The target is a DUF7768 domain-containing protein: MKHEKLVYICSPLKGDVEKNILRAKRYCRFAYSKGFIPIAPHIIFTSFLDDDNQDERQDGMQMGLKLLLKCHEIWVFGDVVSEGMVIEIKMAKNYRIPIRRFNAFCDEVEGDILCLKTME

The starting binder is a nanobody, numbered sequentially along its chain: QVQLVESGGGMVQPGGSLRLSCAASGFTSSKSLDSWVRRAPGKGPEWVSYIISSSGTTIYADSVKGRFTISRDNAKNTLYLQMNSLKPEDTALYYCARDDFTDDGVREYWGQGTQVTVSS

A model of the two together, with the target as the first chain:
Amino acid sequence: MKHEKLVYICSPLKGDVEKNILRAKRYCRFAYSKGFIPIAPHIIFTSFLDDDNQDERQDGMQMGLKLLLKCHEIWVFGDVVSEGMVIEIKMAKNYRIPIRRFNAFCDEVEGDILCLKTME
Amino acid sequence: QVQLVESGGGMVQPGGSLRLSCAASGFTSSKSLDSWVRRAPGKGPEWVSYIISSSGTTIYADSVKGRFTISRDNAKNTLYLQMNSLKPEDTALYYCARDDFTDDGVREYWGQGTQVTVSS
């Protein structure tokens, strides 16, 4: 596989954080298997930033969005969206970054992603 | 009926300041993503800033970071944009937008816009 194009992995983090990180790793492996370079800032940044610190939370969001803007695509996983995911999806639309939607089993699905149920 | 009404636009010299307001009414959801978007003459929409109502987390476009501050008064259901060190390239029609988080998805609402003109 030629790993030349970057894909931003957009998936839930809050709630059951440990399970959400494990799911995000599976989504990264799926993108890798399709020949992409997966970028998942929410997996990486949680290892050294404190989400309860307002400045660090804001910095994490800003850094993640800067990485999104360097990606060729954004891939959104799951059947619910969080507030942070909505920001990422809106930024991708604003900058015309292609958006692909997948369920939690990594099957590509159709439909407007912002019609999904929301969760924090 | 839901409504977003912008105010505070006007004419100002380079280096000046303005504060935009966006009064929201009729919304029943407690969670939203609020934003400012601008449209310069002859150009498409450019997002300026986002704020998550539940956490207060803010995100800025690089072109305005350090000069503009988004904020929200939850008790008054009002969104603000403090614009400092204004430049001629900030001249645009400024819209507030709200992405309302509901059980059935995300619903997007827009105001009618307020004009900001920066010129000598």

Every structure and binding outcome here comes from prediction, and nothing is measured.

## Candidate 1: F101N

Within the binder, the F101N substitution sharply decreases predicted affinity for the target. In CDR3, F101 rests against the target's E83, V86 and T118; with asparagine there, the complex can no longer be placed reliably. A small polar amide probably cannot replace the broad nonpolar face of the ring. The starting design remains the incumbent, the best so far.

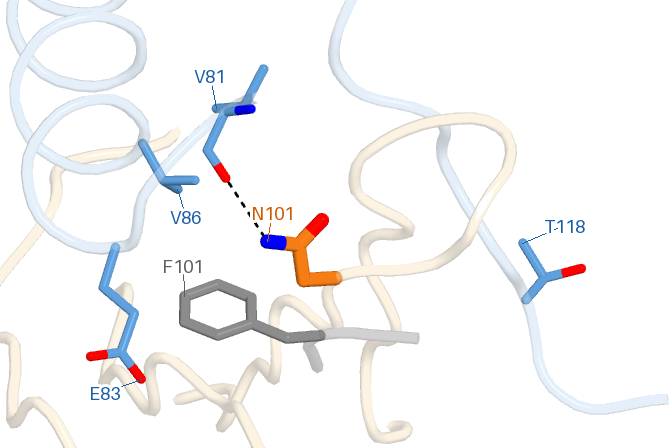
F101N beside target V81, E83, V86 and T118, with the old side chain gray, the new one orange and target residues blue. The close-ups each come from a single predicted structure, whose polar contacts are dashed; a bond that most other predictions lack is treated as absent in the text.

## Candidate 2: K31D

K31D leaves the nanobody a weaker predicted binder. The CDR1 lysine only grazes the target's E83 and E120, and aspartate makes no lasting contact. Both neighbors are acidic, so reversing the charge plausibly turns attraction into repulsion, which needs no close contact. K31 stays.

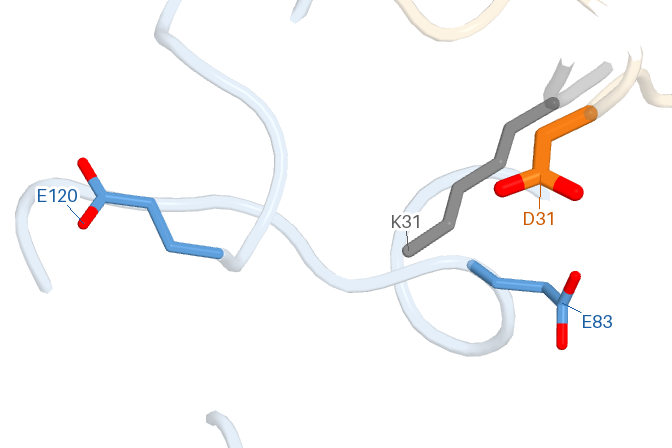
K31D with target E83 and E120.

## Candidate 3: G105L

For the G105L variant, predicted binding persists essentially unchanged. G105, in CDR3, skims target L114, C115, L116 and T118, while leucine finds no steady partner. Elsewhere, binder K31, L33 and Y50 gain packing, but Y50 loses its hydrogen bond to target N94. These shifts may offset one another, and the substitution is not kept.

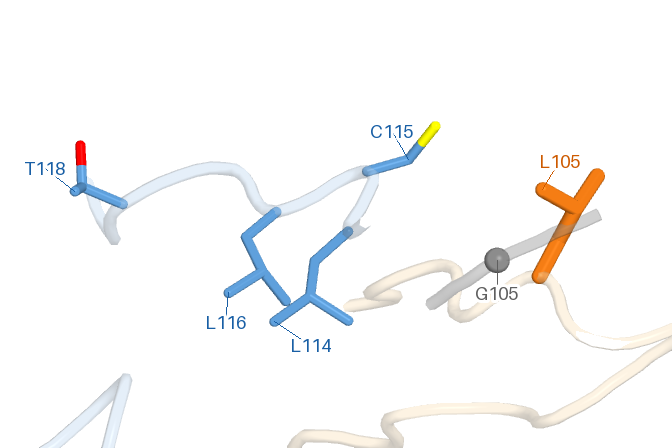
G105L with target L114, C115, L116 and T118.

## Candidate 4: D99H

If we introduce D99H, what we see is tighter modelled binding. In CDR3, D99 forms a salt bridge with target K90, whereas histidine lies against both V86 and K90. Binder K31 also gains a hydrogen bond to the backbone of target M119, and binder L33 and Y50 settle onto target V86 and I87, although Y50 loses its bond to N94.

In this setting, the added packing apparently outweighs the lost charge pair. The D99H variant becomes the incumbent.

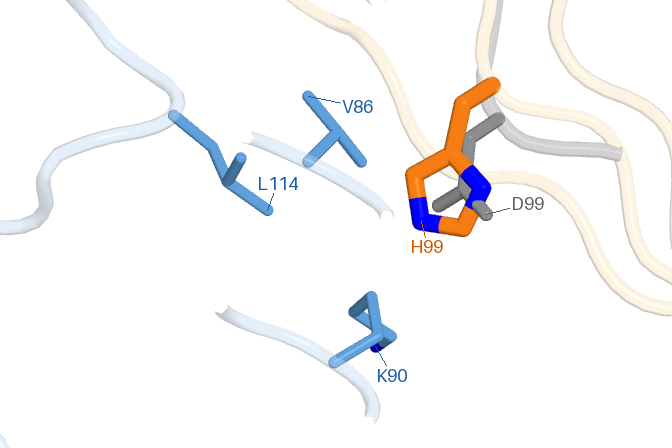
D99H with target V86, K90 and L114.

## Candidate 5: S55I

Once S55I is made, the predicted interaction is undermined. The CDR2 serine hardly reaches target R57, and isoleucine packs against it. Over in CDR3, however, binder V106 loses its backbone hydrogen bond with target L114. The local gain may come at the cost of how the whole binder sits, and the incumbent stands.

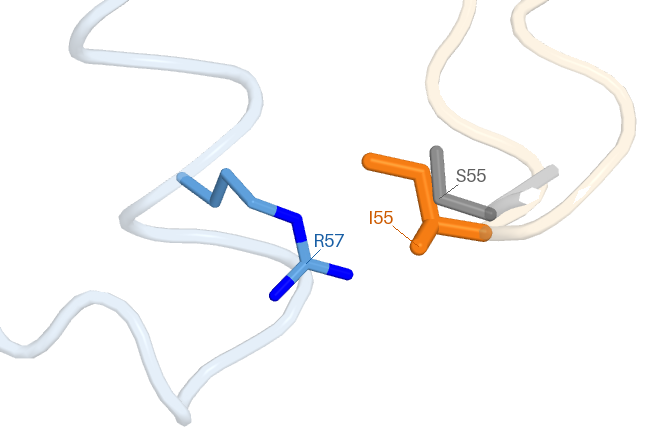
S55I with target R57.

## Candidate 6: K31D

Computed for K31D, now on the H99 background: weaker binding to the target. Here the lysine packs against target E83, forms a salt bridge with it and hydrogen-bonds to the M119 backbone. Aspartate keeps none of this, and the backbone bond between binder V106 and target L114 also goes. This acidic patch again seems to prefer a positive partner, so K31 is retained.

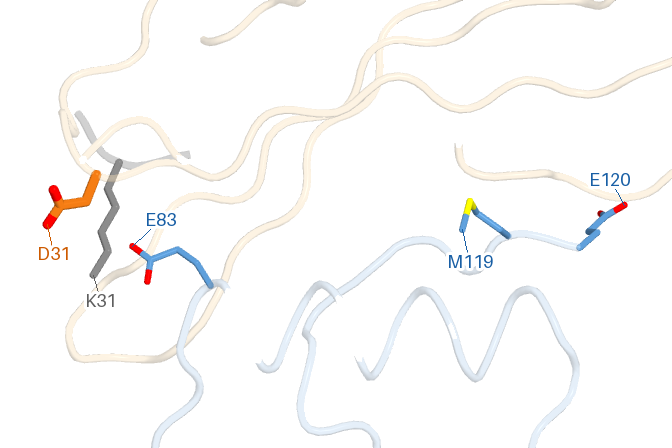
K31D with target E83, M119 and E120.

## Candidate 7: Y50M/I52L/G56S

Together, the CDR2 substitutions Y50M/I52L/G56S do not appreciably alter predicted affinity. Methionine leans on target M91, where tyrosine leans on I87. Leucine keeps isoleucine's contacts with target E83 and I87 but not M61, and serine loses glycine's faint touch on target Q54.

Binder T58 gains a backbone hydrogen bond to target Q62, while binder K31, L33 and T57 each lose a contact. Positions 50 and 52 both stay hydrophobic, which may explain the tolerance, though the individual effects cannot be separated. The incumbent is unchanged.

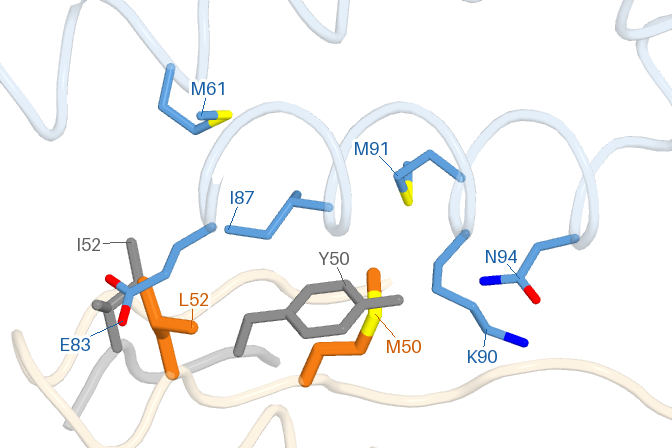
I52L and Y50M with target M61, E83, I87, K90, M91 and N94.

## Candidate 8: F101W

F101W leaves the nanobody about an equally good binder in the prediction. Tryptophan still covers target S82, E83 and V86, trades T118 for V81 and hydrogen-bonds to the V81 backbone. Against that, binder K31, T102 and V106 lose their hydrogen bonds to target M119, T118 and L114. The site seems to accept a larger aromatic ring for no net gain, and F101 stays.

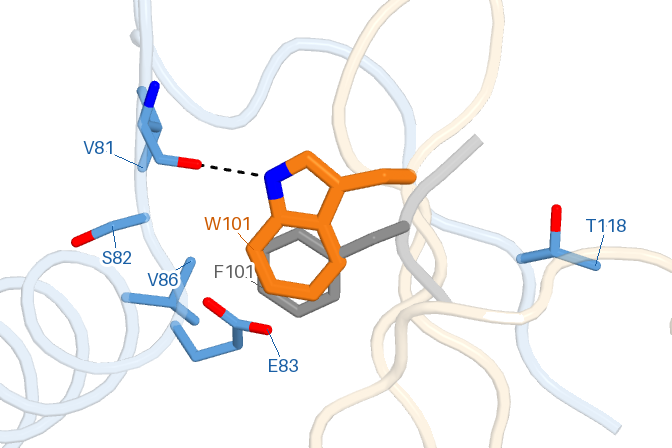
F101W with target V81, S82, E83, V86 and T118.

## Candidate 9: Y50S/I52Y/G105E

For the Y50S/I52Y/G105E variant, predicted binding deteriorates severely. In the incumbent, Y50 and I52 meet at target I87, I52 also reaches M61 and E83, and G105 brushes the stretch around target L114. The variant yields no dependable binding arrangement and is dropped.

Serine removes nonpolar surface, tyrosine adds bulk, and glutamate brings charge to a flexible position. Any of these could contribute.

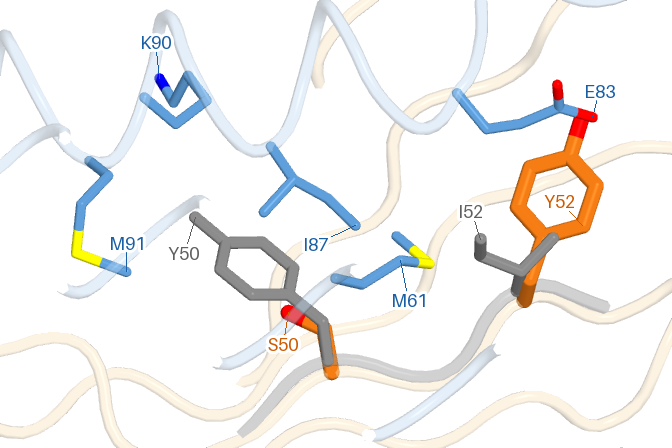
I52Y and Y50S, laid onto the earlier design's pose, with target M61, E83, I87, K90 and M91.

## Candidate 10: G105W

If we introduce G105W, we see looser modelled binding. Tryptophan turns none of glycine's glancing contacts around target L114 into a stable one. Binder V106 gains packing on target V81, but binder K31, I59 and F101 lose contacts with target M119, Q62 and T118, respectively. Since leucine is tolerated here, the greater bulk of tryptophan is a likelier cause than the loss of glycine itself. G105 remains.

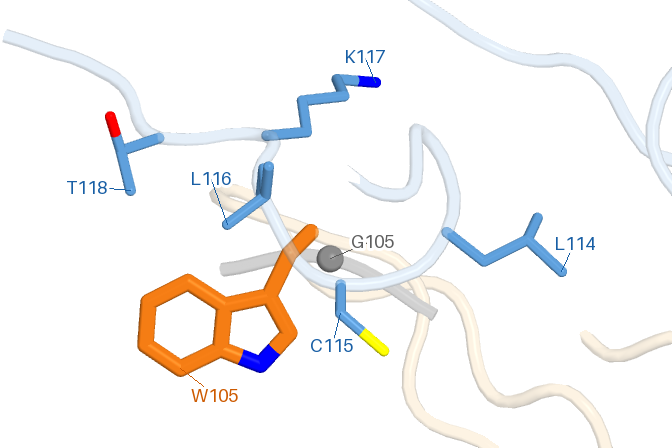
G105W with target L114, C115, L116, K117 and T118.

## Candidate 11: Y50D

Once Y50D is made, the predicted interaction is badly undermined. Tyrosine rests on target I87, while the aspartate variant has no trustworthy placement on the target. Burying a carboxylate beside nonpolar residues costs it its hydration. Taken with the methionine and serine combinations, this suggests that position 50 needs a sizeable hydrophobic side chain. Y50 is kept.

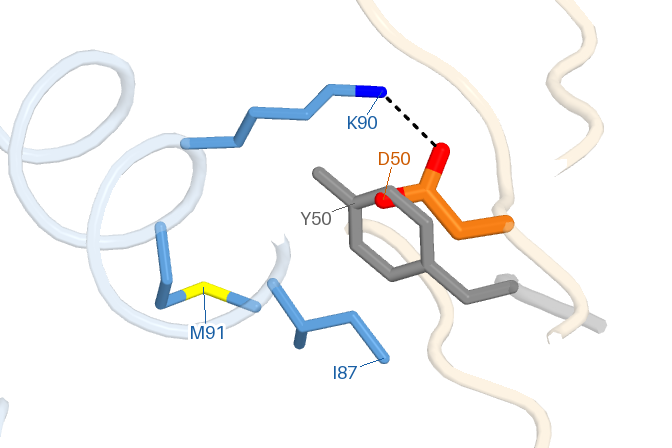
Y50D with target I87, K90 and M91.

## Candidate 12: H99W/F101L/V106N

Computed for H99W/F101L/V106N, all in CDR3: weaker binding to the target. Tryptophan keeps histidine's packing on target V86 and K90. Leucine holds only V86 of the patch that phenylalanine covers, and asparagine scarcely meets target L114, losing valine's packing and backbone bond.

The binder also shifts, bringing L33 and Y50 onto target K90 while binder I52 and T57 lose contacts. Reduced nonpolar coverage at 101 and 106 is a plausible cause, but no single substitution can be blamed. None is carried forward.

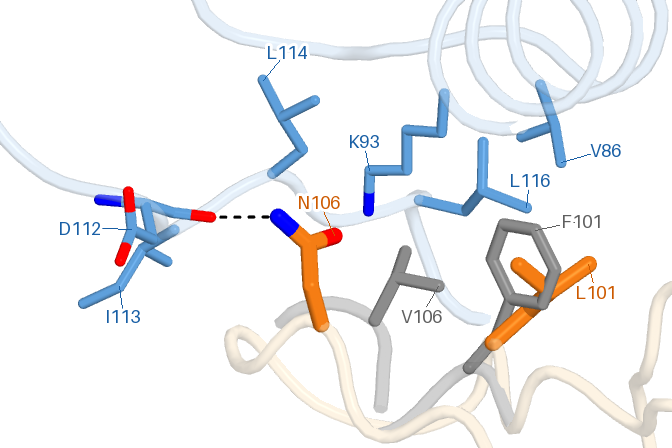
F101L and V106N, with the old binder laid onto the new pose, beside target V86, K93, D112, I113, L114 and L116.

## Candidate 13: T57F

Within the binder, T57F increases predicted affinity for the target. The CDR2 threonine hydrogen-bonds to target R57 and touches Q58. Phenylalanine gives up that bond and spreads across target Q58, M61, Q62, L65 and I87, a helical surface with several nonpolar side chains that probably suit a flat ring.

Binder Y50 and T58 gain hydrogen bonds to target N94 and Q62. Binder I52 and I59 release target M61, and binder D62 loses a salt bridge with target K66. This candidate, carrying H99 and F57, becomes the incumbent.

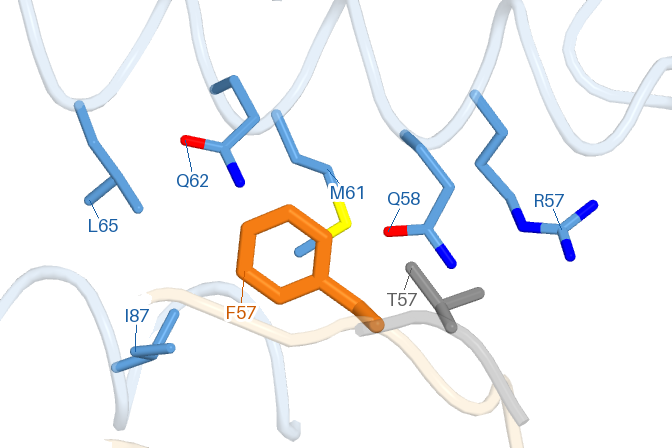
T57F with target R57, Q58, M61, Q62, L65 and I87.

## Candidate 14: E108D

E108D leaves the nanobody a weaker predicted binder. Either acid at this CDR3 position forms a salt bridge with target K90, but aspartate is one methylene shorter. Binder T102, G105 and V106 gain contacts as K31, L33 and I52 lose some. The shorter reach may force an adjustment across the interface, though the contacts give no clear explanation. E108 stays.

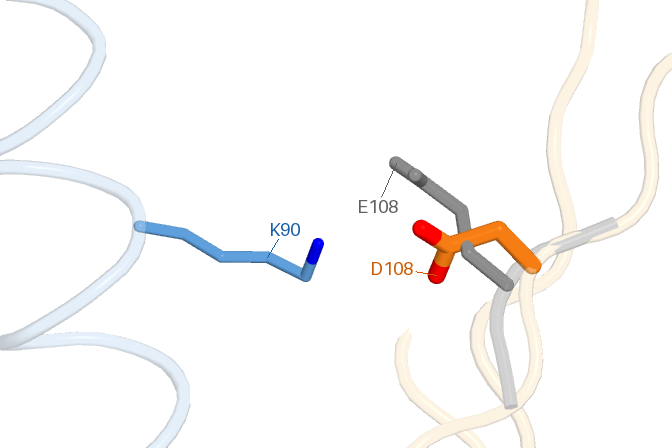
E108D with target K90.

## Candidate 15: S54F

For the S54F variant, binding is expected to deteriorate greatly. The CDR2 serine hydrogen-bonds to target E83, whereas phenylalanine finds no stable contact. A new hydrogen bond from binder H99 to target K90 does not compensate. A small hydroxyl likely suits the carboxylate far better than a bulky ring that cannot donate such a bond, and the incumbent holds.

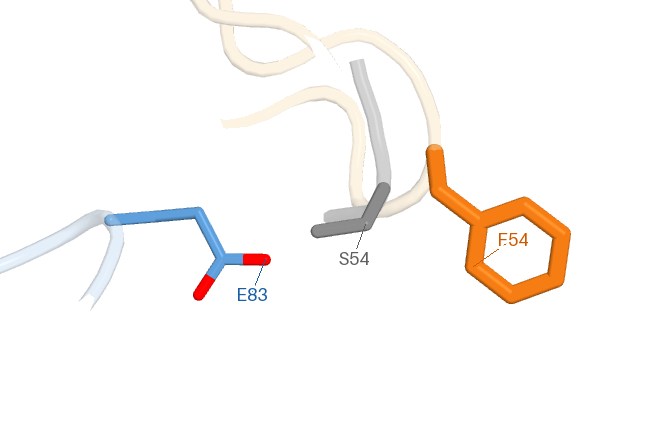
S54F with target E83.

## Candidate 16: L33F

If we introduce L33F, we see much looser modelled binding. The CDR1 leucine sits on target V86 and I87, and phenylalanine keeps both while adding K90. The contacts alone therefore do not explain the drop; the ring may crowd a space that leucine already fills. L33 is retained.

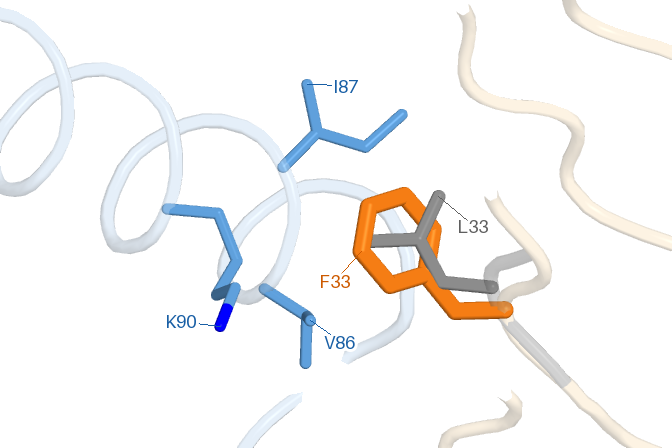
L33F with target V86, I87 and K90.

## Candidate 17: H99D/T102Q/D103G

Once H99D/T102Q/D103G is made in CDR3, the predicted interaction is strengthened. Aspartate replaces histidine's packing on target K90 with the original salt bridge. Q102 loses threonine's backbone hydrogen bond to target T118, but G103 bonds to T118 through its own backbone, where D103 only grazes K117 and T118.

Glycine's flexibility may let the loop lie closer to the target. Because the substitutions come together, none takes the credit, and the result does not show that aspartate beats histidine at 99. All three pass into the incumbent.

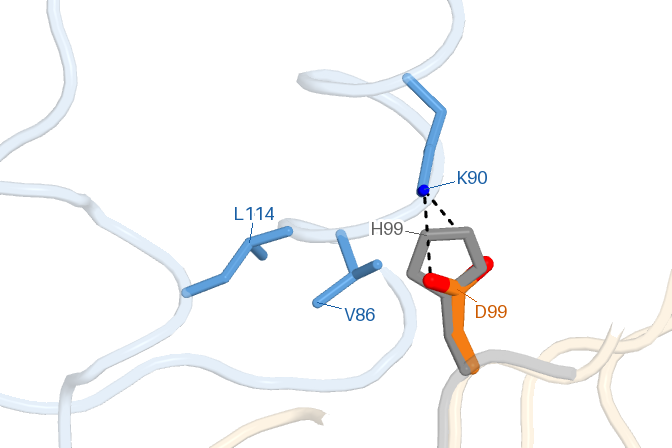
H99D with target V86, K90 and L114.

## Candidate 18: V106F

Computed for V106F: weaker binding to the target. The CDR3 valine packs against target L114 and pairs with it backbone to backbone. Phenylalanine reaches target V81, V86, I113, L114 and T118, but the backbone bond disappears. Fitting the ring may pull the main chains apart, at a cost that broader packing does not repay. V106 stays.

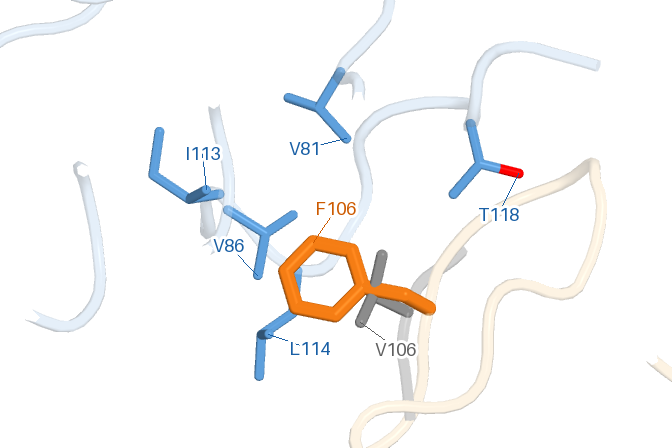
V106F with target V81, V86, I113, L114 and T118.

## The resulting design

The best design overall is candidate 17, which differs from the start by T57F/T102Q/D103G, with position 99 back at aspartate. It is predicted to bind far better than the start, and its interface is modelled with confidence.

Its sequence is: QVQLVESGGGMVQPGGSLRLSCAASGFTSSKSLDSWVRRAPGKGPEWVSYIISSSGFTIYADSVKGRFTISRDNAKNTLYLQMNSLKPEDTALYYCARDDFQGDGVREYWGQGTQVTVSS

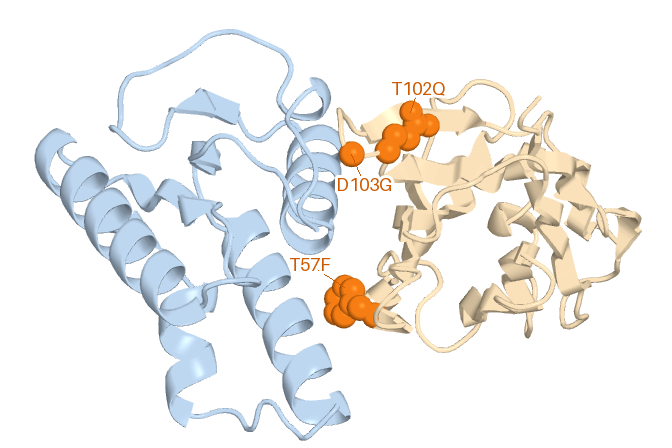
The whole final complex, with the target pale blue, the binder pale orange and side chains that differ from the start as orange spheres.

## What this target wants from a binder

The predictions favor hydrophobic coverage of the target's helices. Binder L33 covers target V86 and I87, Y50 spans I87, K90 and M91, and the unvaried framework residue W47 meets M91, N94 and Y95. Phenylalanine at binder position 57, alongside I59, extends this surface toward target M61 and L65. Position 101 suits an aromatic ring, and positions 50 and 52 accept at least one other hydrophobic pairing.

Around that core, the predictions favor matched polar partners: binder K31 near target E83 and E120, a small hydroxyl at 54 for E83, and glutamate at 108 for K90. Either aspartate or histidine at 99 can engage K90. The favored CDR3 also uses its backbone, with G103 bonding to target T118 and a compact V106 to target L114.

They disfavor negative charge at binder positions 31 and 50, a small polar residue at 101, a shorter acid at 108, and bulky replacements such as phenylalanine at 33, 54 or 106, isoleucine at 55 and tryptophan at 105. Extra contacts seem to help only where the side chain has room and the binder's backbone bonds to the target survive.